User: How does this starting design, an 88-residue minibinder, sit on its target, a bacterial DUF6194 domain-containing protein?

Target: MMKQVDFEAFIMGLPNVQREENFGYSLFFVGDDRSLPFVTIIDSDNDYDNVSNLNRKDVFRLNIGVSKETFNNLITGPLDGDIDYSVLNVFLPHPHYSRQHFVCILNPDGENVEKTKQLIVEAHSIAEERLHRKDRS

Starting design: HLTPLERKELMLKELRIAYAELIPGLNQKVYDNWNAVDDIRDASGGNPSEAQMAEVDRLFALKDKYAAQRKEVNKEYERLRAIIEAMV

In silico complex, binder last:
């Protein structure tokens, strides 16, 4: 079972990653463009983001910015109304950024550990490509 | 009837609420502009027309504007938070 610190170490091991803390989130960016984190982690509720009941011991939520295609393939059920954002080890649409193709998962476990790593790598690749596009324009 | 500590905690909560929707709203705008750039790149097959390149430049300018606004909101939030934290 990977703990929060293990995921943070995995993310920081990817090329050209920088970490910031803001509003109780750990934010992970590629390079110098601080406009868009590719992954964030939160481990406590706040007044805006409290749907996951994060004030449980050792509970954390990973939020991962994936492609539109990956979001649609991963998030296949009905999206309206009755999502339980407090359930562990289930990929869910991000409660605030689903239109922006963020997914989330609390405490990834079992086969979802490797799937989560794959999604983090994909998010990193998207952020790298965005940085490359900015440099070319 | 609040203790000084309870008053301080209430002020910090009110600060978080006042700023909490501003940051997510600006984040959504930044994400939307990046996604719009990605959509143009996909539609052009990596070979955008002159009109598409101009639109990409416009979207990057908007993305940078919203990211700068977010940075200023974060700075003001941290400034106000520090003032309240220093209260007795």
């Amino acid at each position: 079972m990977m703990k929060q610190v293990d995921f943070e170490a995995f993310i920081m091991g990817l090329p050209n990653v920088q970490r910031e803390e803001n509003f109780g989130y750990s934010l992970f960016f590629v390079g110098d463009d601080r406009s868009l984190p590719f992954v964030t982690i939160i481990d406590s509720d706040n007044d805006y983001d409290n749907v996951s009941n994060l004030n449980r011991k050792d509970v954390f939520r990973l939020n991962i910015g994936v492609s539109k295609e990956t979001f649609n393939n991963l998030i296949t059920g009905p999206l309206d109304g009755d999502i339980d954002y407090s359930v562990l080890n289930v990929f869910l649409p991000h409660p605030h950024y689903s239109r922006q193709h963020f997914v989330c998962i609390l405490n990834p476990d079992g086969e979802n550990v490797e799937k989560t790593k794959q999604l983090i790598v994909e998010a990193h690749s998207i952020a790298e490509e965005r940085l490359h596009r900015k440099d070319r324009s | 009837h609040l203790t000084p500590l309870e008053r301080k905690e209430l002020m910090l909560k009110e600060l978080r609420i006042a700023y909490a929707e501003l940051i997510p709203g600006l984040n959504q705008k930044v994400y939307d502009n990046w996604n719009a750039v990605d959509d143009i790149r996909d539609a052009s097959g990596g070979n955008p027309s002159e009109a598409q390149m101009a639109e990409v430049d416009r979207l990057f300018a908007l993305k940078d504007k919203y990211a700068a606004q977010r940075k200023e909101v974060n700075k003001e939030y941290e400034r106000l938070r520090a003032i309240i934290e220093a209260m007795v």

Expert: The binder's first helix runs from the target's Asp47 and Tyr48, past Tyr97, Gln100 and Leu36, to a target helix bearing Arg130 and Arg133. Its second helix meets the target's Phe23, Lys134 and the loop around Ser35. All structures and outcomes here are computed predictions about the interface, not measurements.

User: Take the best design so far as the baseline for each candidate. Is glutamate in place of the binder's Arg70 predicted to weaken binding?

Expert: Yes, severely. Arg70, on the second helix, lies against the target's Ser35 and hydrogen-bonds to the backbone there and at Arg34. Glutamate cannot donate such bonds, which may be part of why no reliable complex emerges.

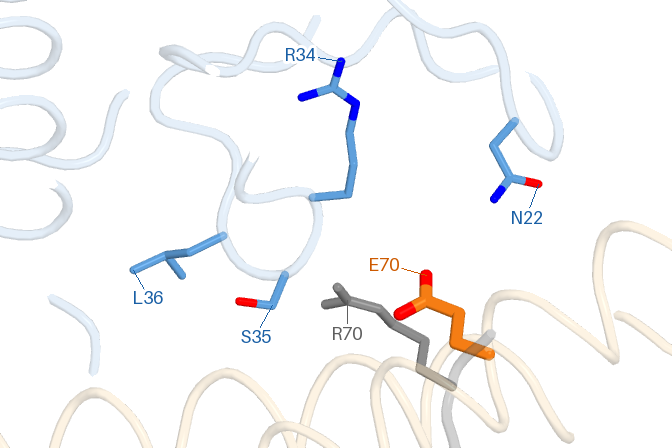
Glutamate (orange) in place of Arg70 (gray), with the target's Arg34, Ser35 and Leu36 in blue. These views use one predicted model apiece and draw its polar contacts as dashes; the description keeps to bonds found in a majority of the models.

User: Is leucine in place of Tyr77 predicted to be better, worse or a tie?

Expert: A tie, so tyrosine stays. Either side chain rests on the target's Phe23 from the second helix, suggesting a ring is optional. The binder's Leu15 and Tyr19 also reach Phe23, while its Arg16 loses a salt bridge.

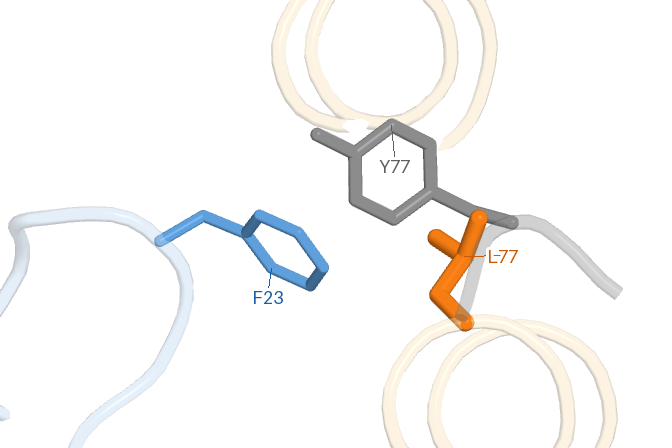
Leucine in place of Tyr77, with the target's Phe23.

User: True or false: methionine in place of Val30 weakens predicted binding.

Expert: False, it strengthens it, and the swap is kept. Valine, on the first helix, touches the target's Ser35; the longer methionine also reaches Leu36, plausibly burying more nonpolar surface. The binder's Tyr31 gains a hydrogen bond to the target's Pro37 backbone, though binder Trp34 loses its bond to Ser35.

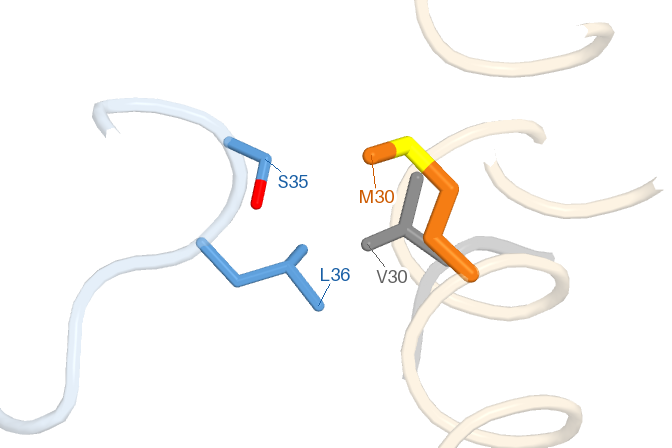
Methionine in place of Val30, with the target's Ser35 and Leu36.

User: Is aspartate in place of Asn35 expected to enhance affinity, reduce it or be neutral?

Expert: Reduce it. Asn35, on the first helix, hydrogen-bonds to the target's Arg130. Despite its complementary charge, aspartate only grazes Arg130 and Gln100, and the binder's Gln28 loses its hold on the target's His96 and Tyr97.

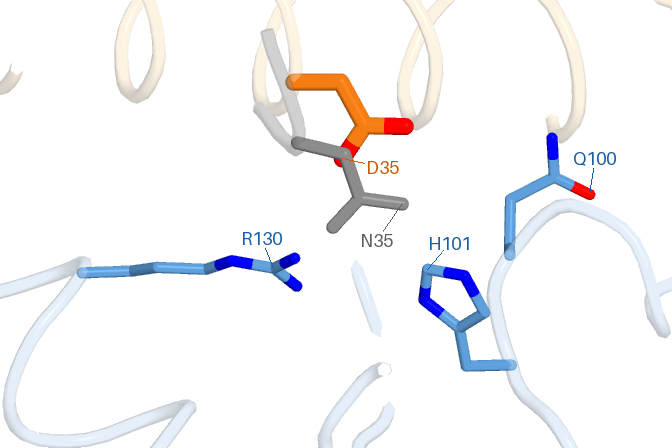
Aspartate in place of Asn35, with the target's Gln100 and Arg130.

User: Does methionine in place of Tyr31 weaken modelled binding?

Expert: Yes, greatly. From the middle of the first helix, Tyr31 nestles against the target's Leu36, Gln100 and Phe102 and bonds to the Pro37 backbone. With methionine the binder cannot be placed with confidence; perhaps a flexible chain supports this patch poorly.

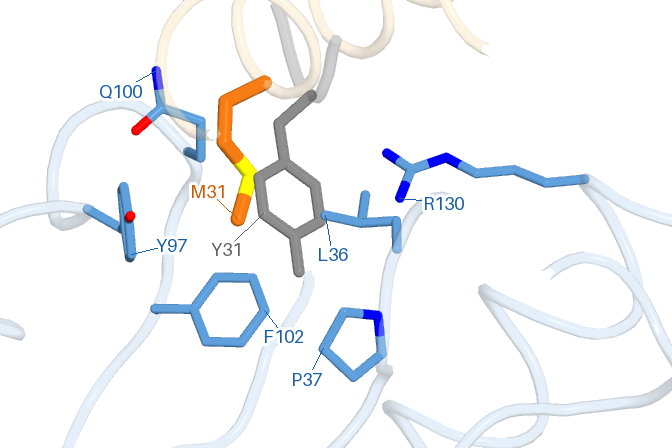
Methionine in place of Tyr31, with the target's Leu36, Pro37, Gln100 and Phe102.

User: Better, worse or a tie: what is the prediction for lysine in place of Asn35?

Expert: Far worse, with no dependable binding arrangement. Where asparagine hydrogen-bonds to the target's Arg130, lysine would bring a positive charge that probably repels it. Since aspartate also falls short, a neutral polar group seems preferred.

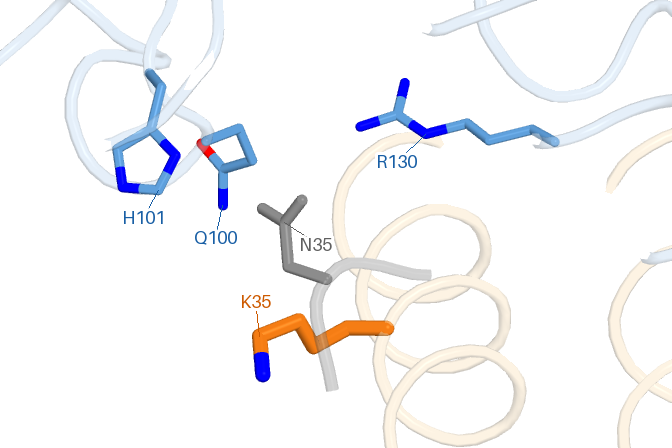
Lysine in place of Asn35, with the target's Gln100 and Arg130.

User: True or false: aspartate in place of Asn74 makes a weaker predicted binder.

Expert: False; computed binding barely shifts, and the baseline stands. In the baseline this second-helix asparagine only brushes the target's Phe23, and aspartate makes no lasting contact, so there seems little to lose.

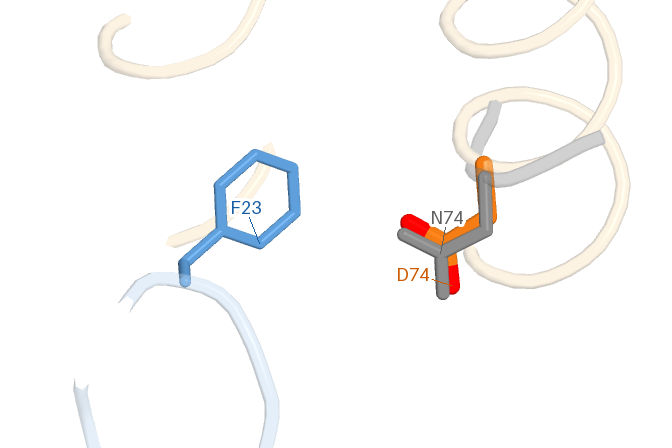
Aspartate in place of Asn74, with the target's Phe23.

User: How would you classify the predicted effect of leucine in place of Trp34?

Expert: Strongly affinity-enhancing, and leucine joins Met30 in the baseline. Both side chains lie against the target's Leu36 and Arg130 from the first helix. Elsewhere the binder's Ile17 and Arg70 each lose an interaction, so the contacts do not explain the gain. The smaller hydrophobic group may simply fit more easily.

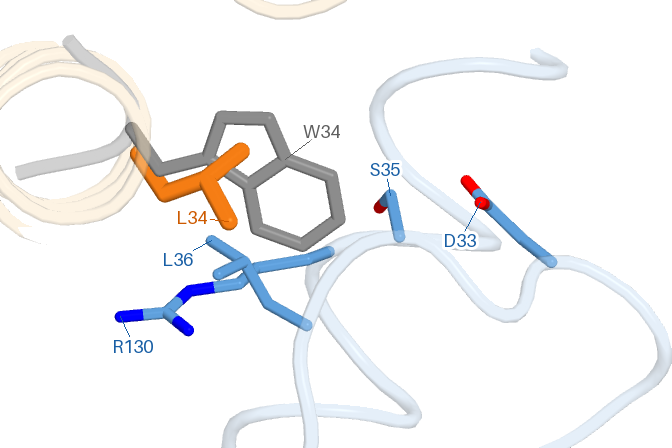
Leucine in place of Trp34, with the target's Leu36 and Arg130.

User: Is alanine in place of Arg70 expected to weaken binding?

Expert: Yes. Alanine is too short to keep arginine's packing and backbone hydrogen bond at the target's Ser35, and the binder's Met30 slips off that serine too. Together with the glutamate result, this suggests arginine helps hold the loop.

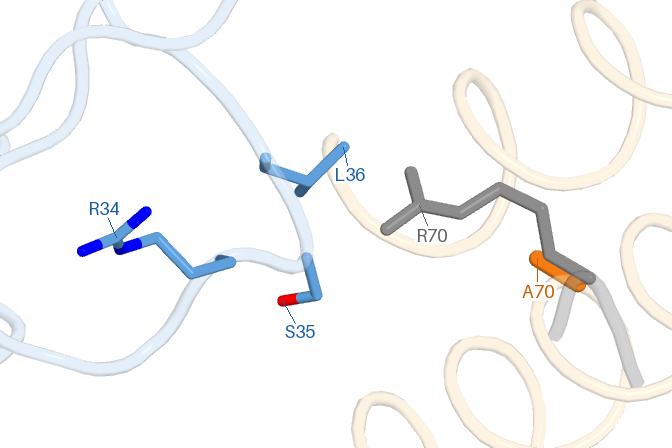
Alanine in place of Arg70, with the target's Arg34, Ser35 and Leu36.

User: Tag the prediction for tyrosine in place of Met30: better, worse or tie.

Expert: Far worse. Methionine fits against the target's Ser35 and Leu36, whereas the tyrosine candidate finds no convincing position on the target. A broad, rigid ring may be hard to accommodate against this loop.

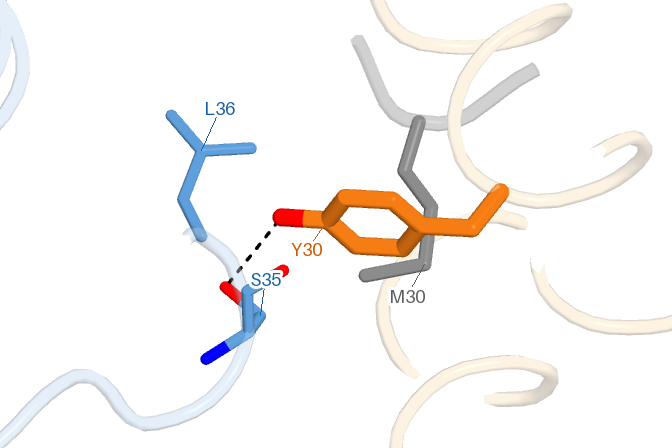
Tyrosine in place of Met30, with the target's Ser35 and Leu36.

User: True or false: tyrosine in place of Arg41 weakens computed binding.

Expert: False, predicted binding gets stronger, and the swap carries forward. Arg41, late in the first helix, presses against the target's Arg133, putting positive charges together. Tyrosine keeps the contact without the charge, which likely relieves repulsion.

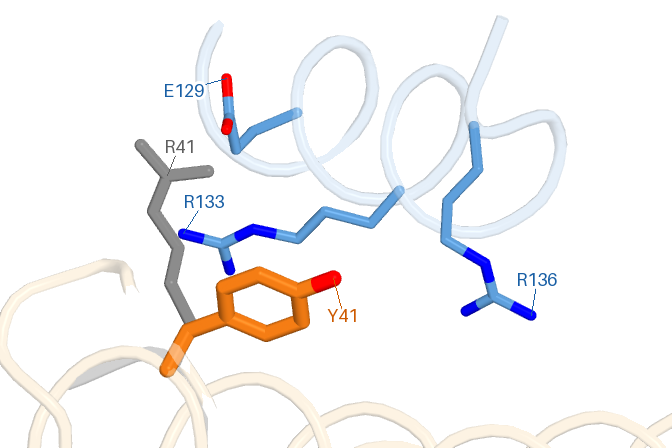
Tyrosine in place of Arg41, with the target's Glu129, Arg133 and Arg136.

User: On this baseline, is tyrosine in place of Met30 predicted to be affinity-enhancing, affinity-reducing or neutral?

Expert: Again strongly affinity-reducing. This time tyrosine keeps methionine's contacts with the target's Ser35 and Leu36 and adds a hydrogen bond to Ser35. However, the binder's Lys63 loses its links to the target's Asp33 and Ser35, and binder Asn27 leaves Leu36. The ring appears to disturb its neighbors.

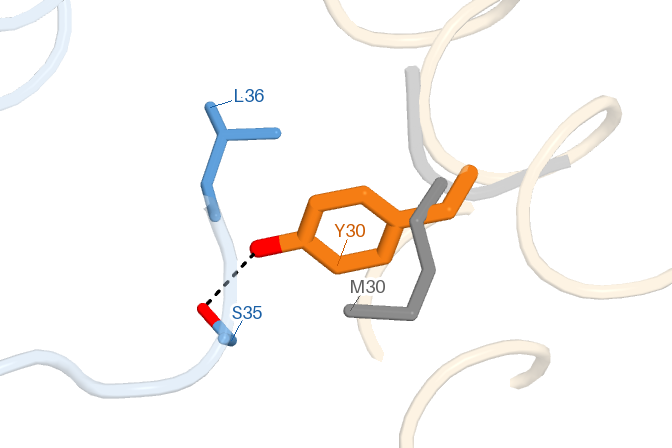
Tyrosine in place of Met30, beside the target's Ser35 and Leu36.

User: Does alanine in place of Arg16 weaken predicted binding?

Expert: No, it looks unaffected, and the baseline stays. Early in the first helix, arginine's salt bridge to the target's Asp47 gives way to simple contact, and the binder's Pro24 leaves the target's Tyr48. The bridge may be worth little because water competes for both charges.

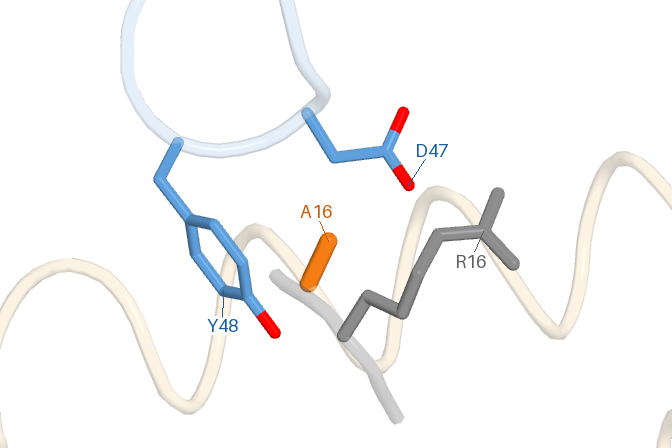
Alanine in place of Arg16, with the target's Asp47 and Tyr48.

User: Does tyrosine in place of Asp64 come out better, worse or tied in the predictions?

Expert: Tied, so aspartate remains. On the second helix it forms a salt bridge with the target's Lys134 but sits near the like-charged Asp33. Tyrosine touches both and hydrogen-bonds to Asp33, so gains and losses may cancel.

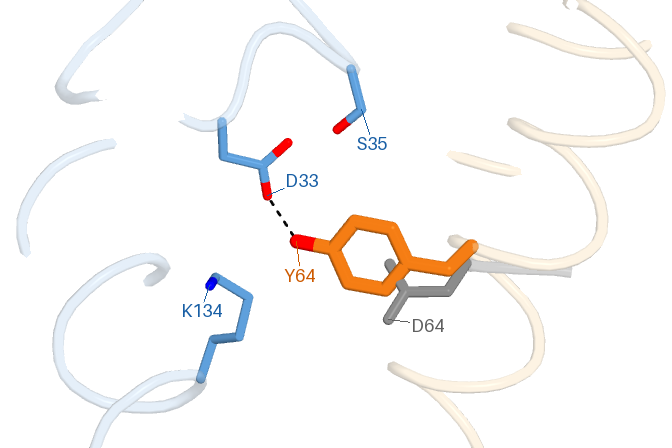
Tyrosine in place of Asp64, with the target's Asp33 and Lys134.

User: True or false: arginine in place of Lys13 makes a weaker modelled binder.

Expert: False; predicted binding hardly moves, and lysine stays. Both positive side chains only skim the target's Asp47 from the first helix, leaving the interface much as it is.

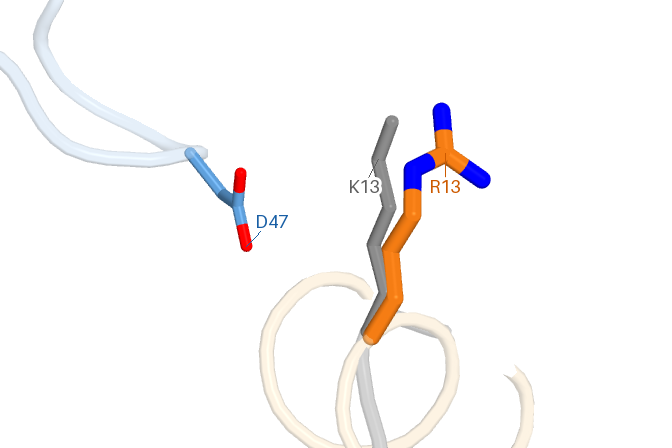
Arginine in place of Lys13, with the target's Asp47.

User: Classify asparagine in place of Arg16 by its expected effect on affinity.

Expert: Neutral, and it is not adopted. Asparagine trades the salt bridge with the target's Asp47 for a hydrogen bond and rests against Asp47 and Tyr48. As with alanine, the positive charge looks dispensable.

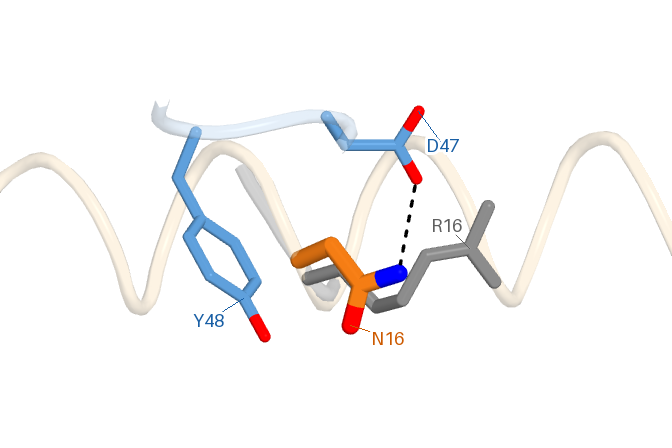
Asparagine in place of Arg16, with the target's Asp47 and Tyr48.

User: Is isoleucine in place of Tyr31 predicted to weaken binding?

Expert: No, it looks about the same, and tyrosine stays. Isoleucine lacks the bond to the target's Pro37 backbone but still meets Leu36, Gln100 and Phe102 and adds Tyr97, while the binder's Pro24 and Asn27 lose some packing. Neither ring nor hydroxyl seems essential. A branched chain may fill the patch better than methionine, though that swap belongs to an earlier baseline.

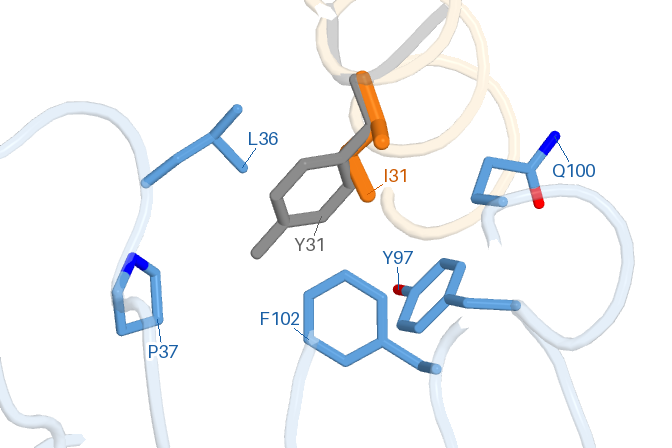
Isoleucine in place of Tyr31, with the target's Leu36, Tyr97, Gln100 and Phe102.

User: Which tag fits the prediction for lysine in place of Arg16: better, worse or tie?

Expert: Tie, leaving the baseline unchanged. Lysine keeps the charge but leans on the target's Tyr48 instead of pairing with Asp47, and the binder's Pro24 loses touch with Tyr48. This position appears broadly tolerant.

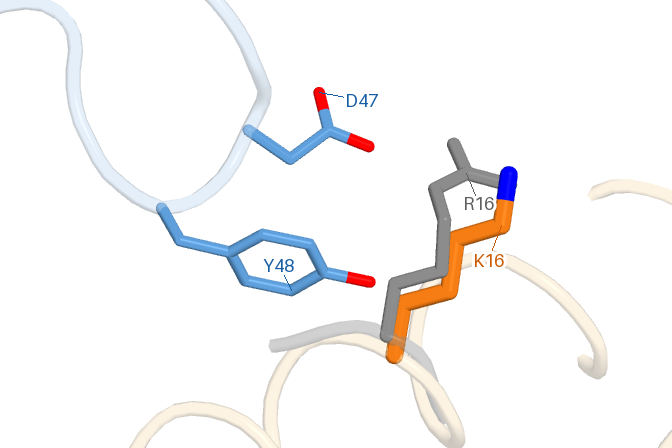
Lysine in place of Arg16, with the target's Asp47 and Tyr48.

User: True or false: valine in place of Pro24 weakens predicted binding.

Expert: False, it strengthens it, and valine is kept. Both residues contact the target's Tyr48 and Tyr97, and the binder's Tyr31 now reaches Tyr97 as well. Proline cannot donate a helical backbone hydrogen bond, so valine may let the first helix settle more favorably.

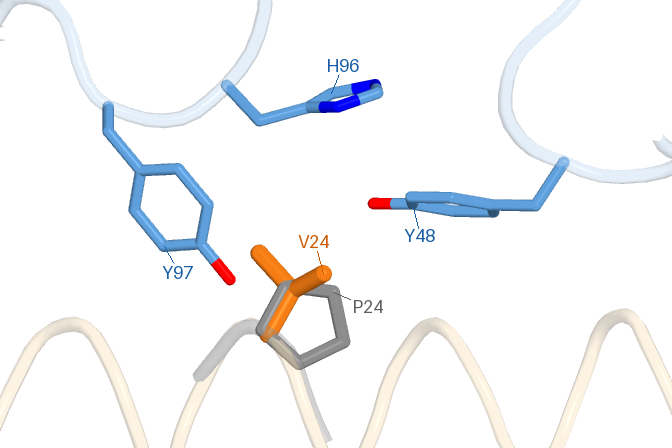
Valine in place of Pro24, with the target's Tyr48, His96 and Tyr97.

User: Which candidate ranks highest overall?

Expert: The one combining Val24, Met30, Leu34 and Tyr41. It is predicted to bind far better than the start, with a confidently modelled interface.

Its sequence: HLTPLERKELMLKELRIAYAELIVGLNQKMYDNLNAVDDIYDASGGNPSEAQMAEVDRLFALKDKYAAQRKEVNKEYERLRAIIEAMV

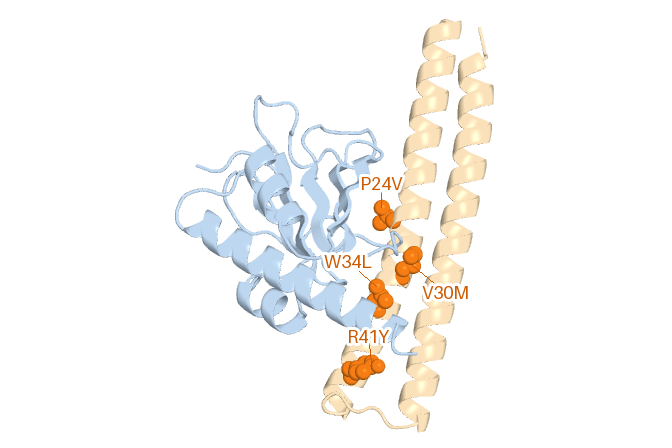
The whole final complex, with the target pale blue, the binder pale orange and side chains that differ from the start as orange spheres.

User: What does this target want from a binder?

Expert: The predictions favor a hydrophobic face on the first helix, sized to fit the target's Leu36, Tyr48, Tyr97 and Phe102. On the binder, that means valine over proline at 24, methionine at 30, tyrosine or isoleucine at 31, and leucine over tryptophan at 34.

Around that face, they favor the binder's neutral Asn35 beside the target's Arg130, its uncharged Tyr41 against the target's Arg133, and its Arg70 bonding to the target's Ser35 backbone. The binder's Asn27, Gln28, Asp38 and Lys63 also make polar contacts, though no swap tests them. Binder positions 13, 16, 64, 74 and 77 tolerate the swaps considered.

The predictions argue against tyrosine at binder position 30, methionine at 31, aspartate or lysine at 35, arginine at 41, and alanine or glutamate at 70.